Engineer: The target is a bacterial acyl dehydratase: MTFTPEMAKVGDILPPLSFGPITRTKLALYAGASGDHNPIHIDTDFAKKAGLQDVFAHGMLSMAQLGRVATDWAGIDRLRGLSSRFTALTPVGATVTCEGRIAEKFEQDGAPMLRIALTATIDDGTQTLRGEALISAA

The starting design is an 81-residue minibinder: MTLDEFAAQVRRDYPDEVDVIDNPDGSVTFYATTRLAWQLASLFGSAVGPEAFPQGDDKIDFVFDPDDTVRPAEIRVRVVN

Here is the predicted structure of the unmutated complex.
Amino acid sequence: MTFTPEMAKVGDILPPLSFGPITRTKLALYAGASGDHNPIHIDTDFAKKAGLQDVFAHGMLSMAQLGRVATDWAGIDRLRGLSSRFTALTPVGATVTCEGRIAEKFEQDGAPMLRIALTATIDDGTQTLRGEALISAA
Amino acid sequence: MTLDEFAAQVRRDYPDEVDVIDNPDGSVTFYATTRLAWQLASLFGSAVGPEAFPQGDDKIDFVFDPDDTVRPAEIRVRVVN
């Protein structure tokens, strides 16, 4: 039995989501689709000149997937907020796993709300994003 | 670049599409369409955040107003040391 936002309890675990491995081709396509054309994500010569070994993924590519943990479960119409801190770079070759847990039930303007704690972690255990989603439980 | 330089660039490039608010705590808020807000968040992370990301608490907050048909997305971006 799947649980709904109306039935959710603090501590409930949402279905996780994984994506990757991150390729340079994917980053080039994402740059076009997102409008973030910063060469640090797509031009290896530029990244090396900046002191890096390689390009790295756009943080917002991962943040979009992090948000999907909440929206695949609750639907986009229930989303009221999404926030994240970027705690490490996501390198080319990484597979990212996004996880969510119901951290709080509360009311906002008399309406029931859920706070979902969200994390993104790559293959070596490094946390790359830590954030939350706010969704309507009404 | 710095967050202040980024905000100035956004004001120049999107004068009719984005409202830019400097907050007392040093963060900057943008009000925009959802698509443009997402693009600005990505550009912020790429342009301002790369030197800060490994140690960073650089934060992006989205708030969505489903009733606002013009600028339904609010994003707030912050650089930490």
């Amino acid at each position: 039995m799947t649980f709904t936002p109306e039935m959710a309890k603090v501590g409930d675990i949402l279905p996780p989501l994984s994506f990757g491995p991150i390729t340079r081709t994917k980053l080039a396509l994402y740059a076009g689709a997102s409008g973030d054309h910063n060469p640090i994500h797509i031009d290896t010569d530029f990244a090396k000149k900046a002191g890096l070994q390689d390009v790295f993924a756009h943080g917002m590519l991962s943040m979009a997937q992090l948000g999907r943990v909440a929206t695949d479960w609750a639907g986009i119409d229930r989303l009221r907020g999404l926030s994240s801190r970027f705690t490490a770079l996501t390198p080319v070759g990484a597979t990212v796993t996004c996880e969510g847990r119901i951290a709080e039930k509360f009311e906002q303007d008399g309406a029931p709300m859920l706070r979902i704690a969200l994390t993104a972690t790559i293959d070596d255990g490094t946390q790359t994003l830590r954030g939350e989603a706010l969704i309507s439980a009404a | 670049m710095t967050l202040d330089e980024f905000a100035a660039q956004v004001r120049r490039d999107y004068p009719d599409e984005v409202d830019v608010i400097d907050n007392p705590d040093g963060s900057v808020t943008f009000y925009a369409t959802t698509r443009l807000a997402w693009q600005l968040a990505s550009l912020f992370g790429s342009a301002v955040g790369p030197e800060a990301f490994p140690q960073g608490d650089d934060k992006i907050d989205f708030v969505f107003d489903p009733d606002d048909t013009v600028r339904p997305a609010e994003i707030r971006v912050r650089v930490v040391n």

Where do they meet?

Analyst: The binder's third strand pairs with the target backbone from R80 to F86. Its second helix lies against a hydrophobic patch around target M60 and M63, and reaches the polar target residues D36, N38 and H41. All structures and outcomes here are computed, so every binding effect is a prediction rather than a measurement.

Engineer: Each step mutates the parent, the best binder so far. What does F64Y do?

Analyst: F64, on the pairing strand, rests against target L79 and G81 and shares a backbone hydrogen bond with target R80. The variant underperforms in silico. It has no reliable pose, so a poorly accommodated hydroxyl is only a guess.

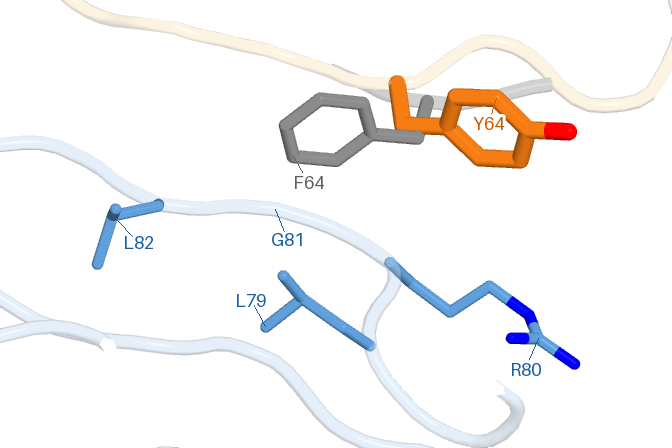
F64Y overlaid on the parent's pose near target L79 to L82, with the old side chain gray, the new one orange and target residues blue. Only one of the repeated predictions is pictured each time, with dashes for its possible hydrogen bonds; the discussion ignores those that don't recur across predictions.

Engineer: And S46H with D57E?

Analyst: Helix residue S46 hydrogen-bonds to target D36, N38 and H41, while loop residue D57 forms a salt bridge with target R85. Computed binding goes down, and the placement is uncertain. Histidine may crowd serine's polar niche, but either mutation could be responsible.

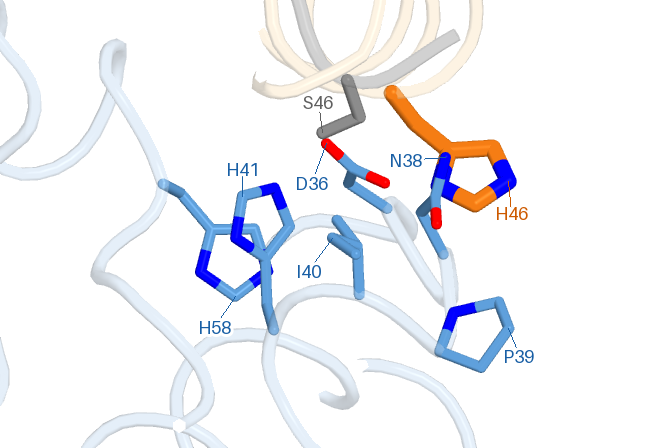
S46H overlaid on the parent's pose near target D36, N38 and H41.

Engineer: What about F64S, at the ring beside target L79 and G81?

Analyst: The predicted effect is negative. No dependable pose emerges, though serine presumably offers too little nonpolar surface to replace the ring.

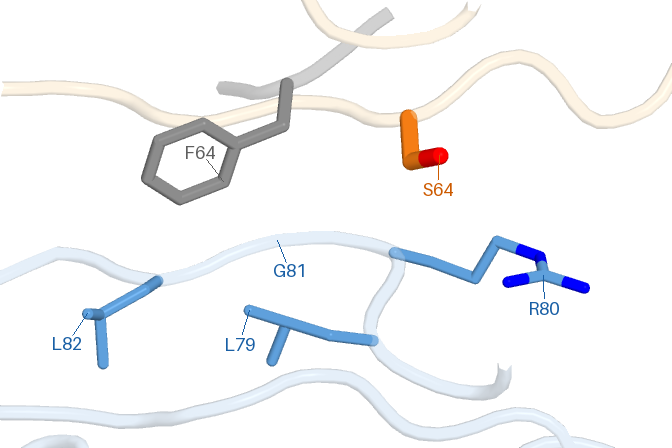
F64S beside target L79 to L82.

Engineer: How does W38R fare?

Analyst: W38, on the helix, hydrogen-bonds to target Y30 and covers target M60, M63, A64 and L82. Arginine underperforms in silico. Its contacts are unresolved, but a charge probably suits this hydrophobic patch poorly.

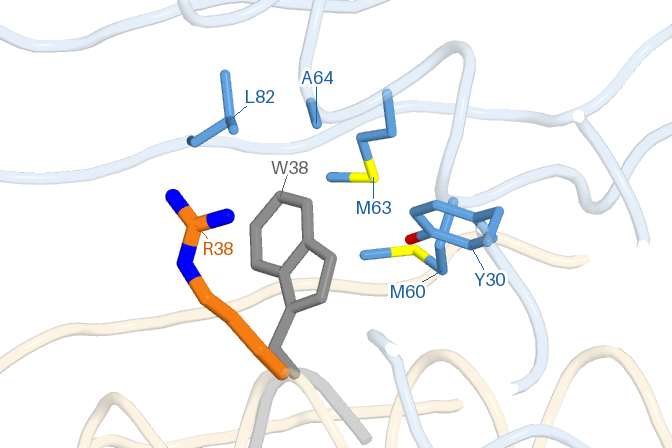
W38R overlaid on the parent's pose near target Y30, M60 and M63.

Engineer: Suppose F53W comes with F64L?

Analyst: Helix residue F53 touches target F86 and L89, and F64 touches target L79 and G81. The pair lowers computed binding and leaves no trustworthy pose. Either change of shape might spoil the fit.

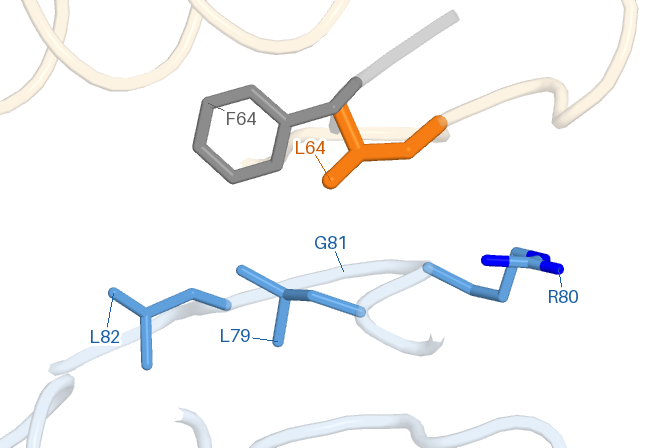
F64L beside target L79 to L82.

Engineer: And S46Y with D57S?

Analyst: These replace the serine bonded to target D36 and H41 and the aspartate paired with target R85. The predicted effect is negative, with no clear binding geometry. Bulk at binder position 46 is again a suspect, although it is not isolated.

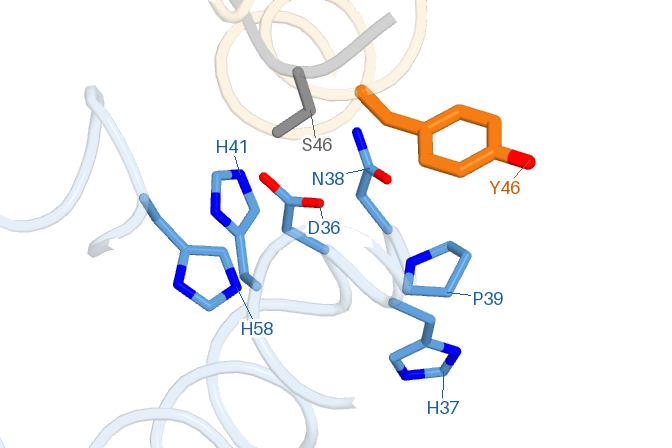
S46Y near target D36, N38 and H41.

Engineer: What happens when F64Y accompanies R78V?

Analyst: F64 lies against target L79 and G81, whereas R78, on the binder's fourth strand, has no lasting target contact. The combination underperforms in silico and cannot be placed reliably. Since F64Y was unfavorable alone, it may be explanation enough. The starting design remains the parent.

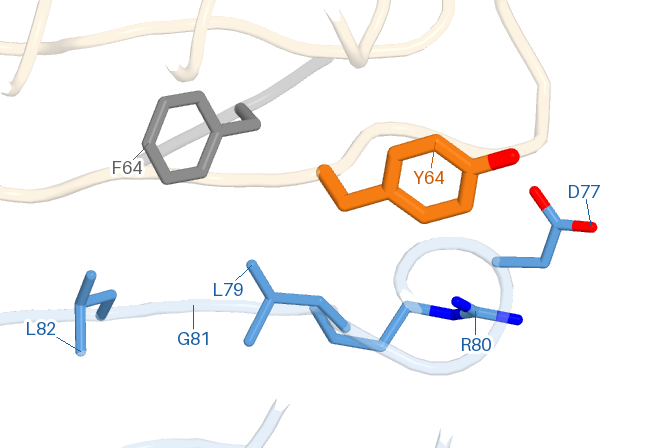
F64Y near target D77 and L79 to L82.

Engineer: What about G45H?

Analyst: G45 sits in the interface helix without consistently touching the target. Computed binding goes up, and this variant becomes the parent. Histidine reaches target F86, so it probably fills space that glycine left empty. Replacing a flexible glycine may also steady the helix.

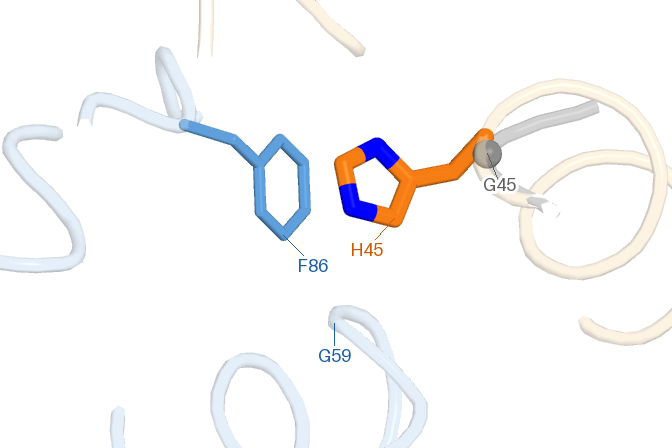
G45H with target G59 and F86.

Engineer: And K59D, on the pairing strand?

Analyst: In this parent, K59 only grazes target S84 and R85. The variant outperforms in silico and is carried forward. D59 lies against target R85 and forms a salt bridge with it, while binder D57 loses its own. Nearby, binder I60 gains contact with target M63, and binder D61 a hydrogen bond to target S83. Swapping a positive charge for a negative one beside arginine is the likely benefit.

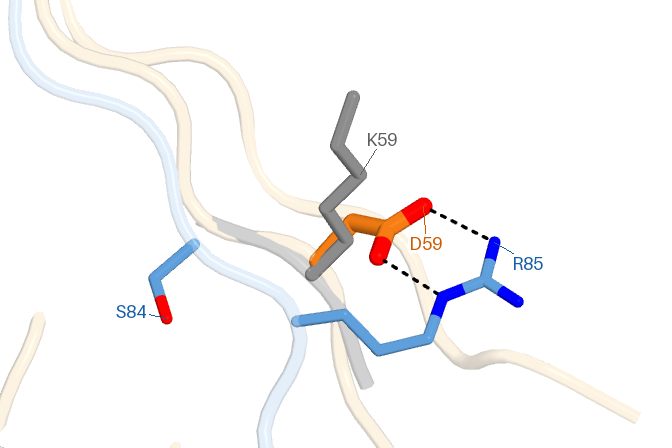
K59D with target S84 and R85.

Engineer: What does D61L do?

Analyst: Strand residue D61 touches and hydrogen-bonds to target S83. Computed binding drops sharply. Leucine keeps the contact but cannot make that bond. Binder D58 also loses its backbone bond to target F86, and binder D59 and F62 lose packing against target R85 and L82, respectively. The whole strand seems to sit less well.

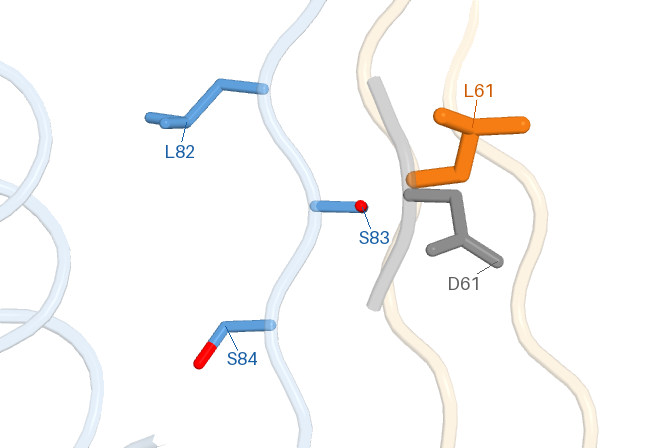
D61L with target L82, S83 and S84.

Engineer: How about A47Y?

Analyst: A47, on the helix, just brushes target N38. The predicted effect is neutral, so alanine stays. Tyrosine leans on that asparagine and hydrogen-bonds to its backbone, but the added contacts bring no evident advantage.

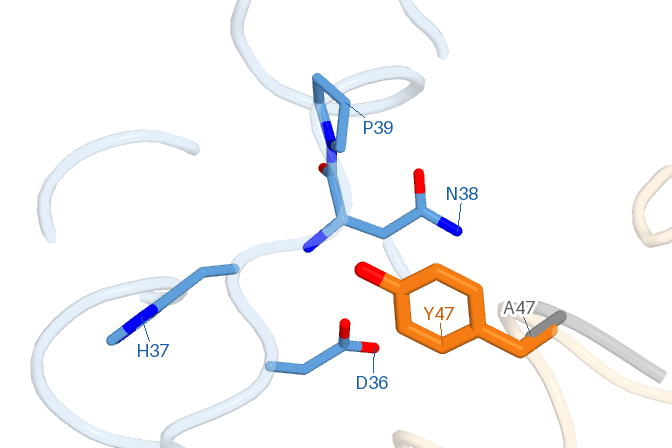
A47Y near target D36 to P39.

Engineer: And F64V?

Analyst: F64 now spans target L79, R80 and G81. Valine underperforms in silico. It scarcely reaches target R80, and binder F62 loses contact with target M60 and M63. The ring may anchor this end of the strand and help seat its neighbor.

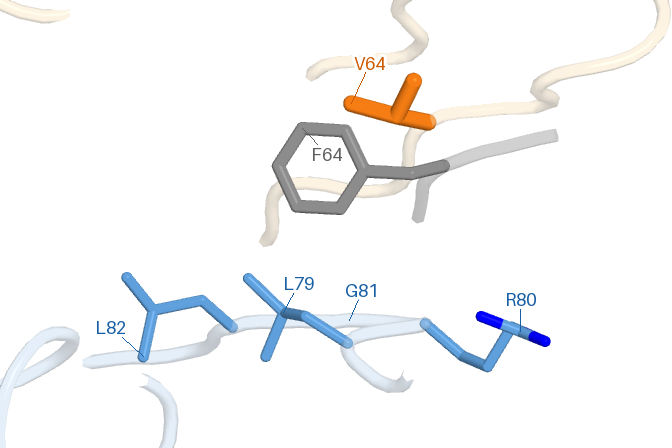
F64V beside target L79 to L82.

Engineer: What does D57G do in the loop?

Analyst: D57 currently rests on target T87. Computed binding is about the same, and the parent is retained. Glycine skims target F86, while binder P50 picks up target L89. The aspartate appears dispensable here.

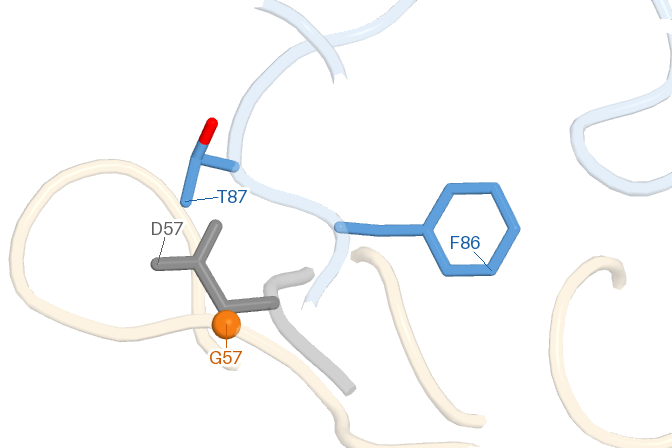
D57G with target F86 and T87.

Engineer: And D61Y, at the hydrogen-bond partner of target S83?

Analyst: The predicted effect is negative. Tyrosine still touches the serine, but the hydrogen bond is gone. Together with leucine, this suggests that a short polar partner suits the site better than a bulkier side chain.

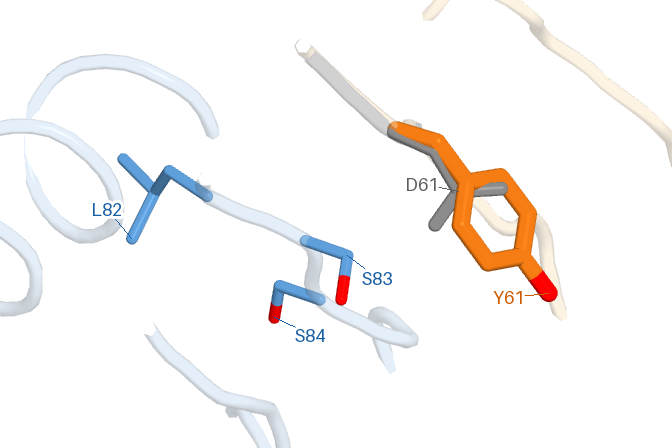
D61Y with target L82, S83 and S84.

Engineer: What about W38V?

Analyst: W38 still bonds to target Y30 and covers the patch around target M60 and M63. The variant roughly ties in silico and is not kept. Valine makes only glancing contact with target M60, so the contacts do not explain the tie. It suggests that arginine's earlier penalty came from what it introduced more than from losing tryptophan, although the parents differ.

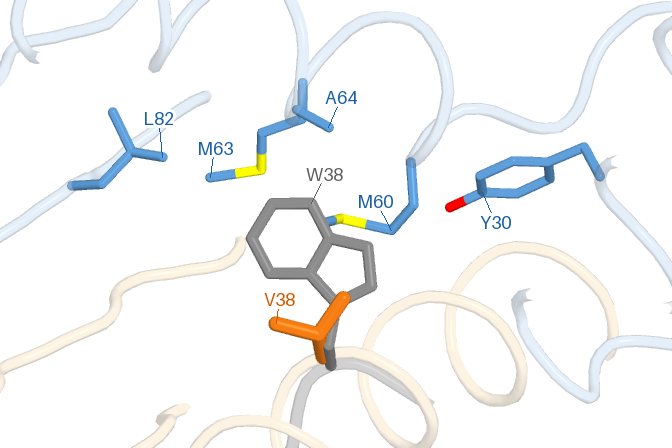
W38V among target Y30, M60, M63, A64 and L82.

Engineer: How do L43V and F53I fare together?

Analyst: On the helix, L43 touches target D36, while F53 has no persistent contact in this parent. Computed binding goes down. V43 still meets target D36, and I53 finds no steady partner. Binder D59 loses packing against target R85, and binder D61 its bond to target S83. The helix changes may shift the strand, but neither can be singled out.

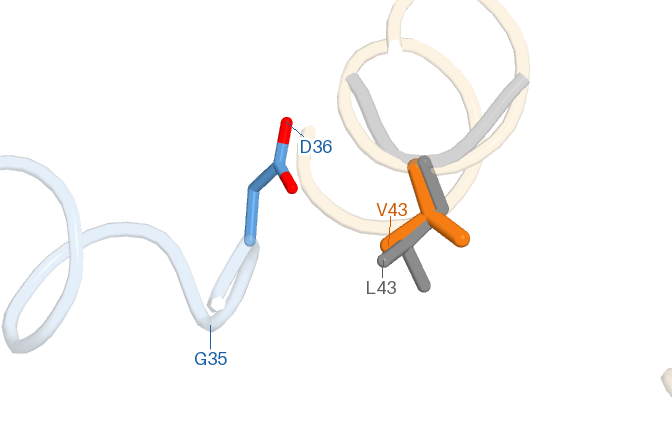
L43V with target G35 and D36.

Engineer: And D58I?

Analyst: Strand residue D58 lies against target F86 and shares a backbone hydrogen bond with it. The predicted effect is positive, making this the parent. Isoleucine keeps both interactions, and its nonpolar side chain probably suits the aromatic neighbor better. Binder H45 gains a hydrogen bond to the backbone of target G59, while binder S46 gains packing against target H41 and loses its backbone bond with target N38.

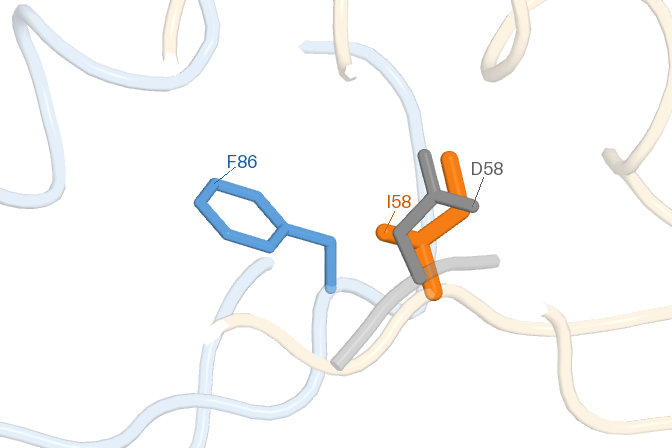
D58I with target F86.

Engineer: What does D57G do on this parent?

Analyst: Here D57 touches target R85 and T87. Computed binding holds level, so the mutation is not adopted. Glycine only brushes target F86, again suggesting that the aspartate's contacts are worth little.

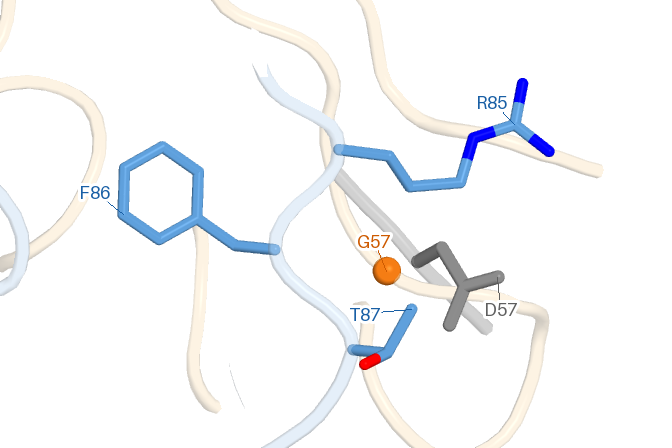
D57G with target R85, F86 and T87.

Engineer: And F53I together with D57G?

Analyst: F53 now contacts target F86, T87, A88 and L89, and D57 contacts target R85 and T87. The pair outperforms in silico and is kept. I53 retains target F86 through A88, G57 grazes target F86, and binder H45 gains target F56. D57G alone was neutral on this parent, which points to F53I, either by itself or helped by a more flexible loop. Its earlier showing with L43V suggests that context matters.

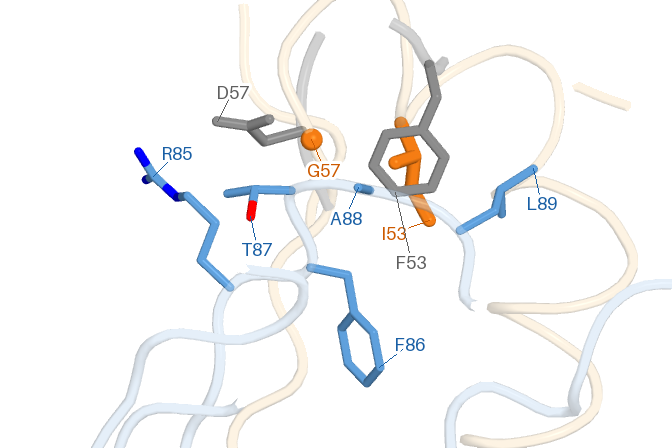
F53I and D57G along target R85 to L89.

Engineer: Which design comes out best overall?

Analyst: The one carrying G45H, F53I, D57G, D58I and K59D. It far outperforms the start in silico, and its interface is confidently predicted. Its sequence is: MTLDEFAAQVRRDYPDEVDVIDNPDGSVTFYATTRLAWQLASLFHSAVGPEAIPQGGIDIDFVFDPDDTVRPAEIRVRVVN

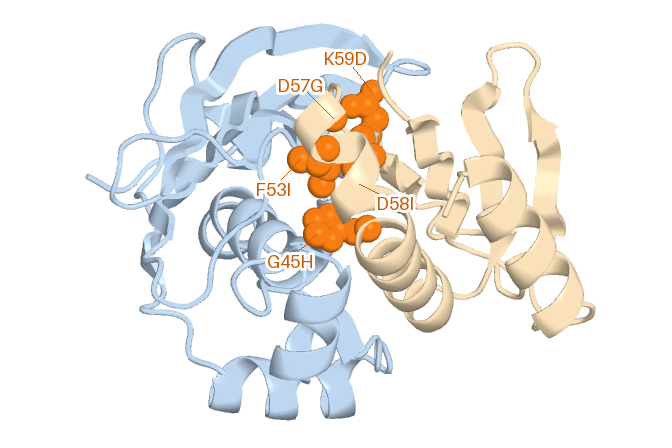
The whole final complex, with the target pale blue, the binder pale orange and side chains that differ from the start as orange spheres.

Engineer: So what does this target want from a binder?

Analyst: The predictions favor a strand paired with target R80 to F86, with side chains matched to their neighbors. That means nonpolar I58 beside target F86, acidic D59 at target R85, short polar D61 at target S83, and phenylalanine at binder position 64 against target L79 to G81. Binder I60 and F62 supply hydrophobic contact with target M63, though neither is varied.

On the helix, they favor H45 reaching target F56, G59 and F86, and I53, in the company of loop residue G57, against target F86 to A88. The binder's small S42 and S46 provide hydrogen bonds to target D36. Binder position 38 tolerates valine as well as tryptophan, and extra contact from position 47 adds little.

They argue against arginine at binder position 38, leucine or tyrosine at 61, and smaller residues or tyrosine at 64. Bulky residues at 46 also look unfavorable, although that evidence comes only from paired mutations.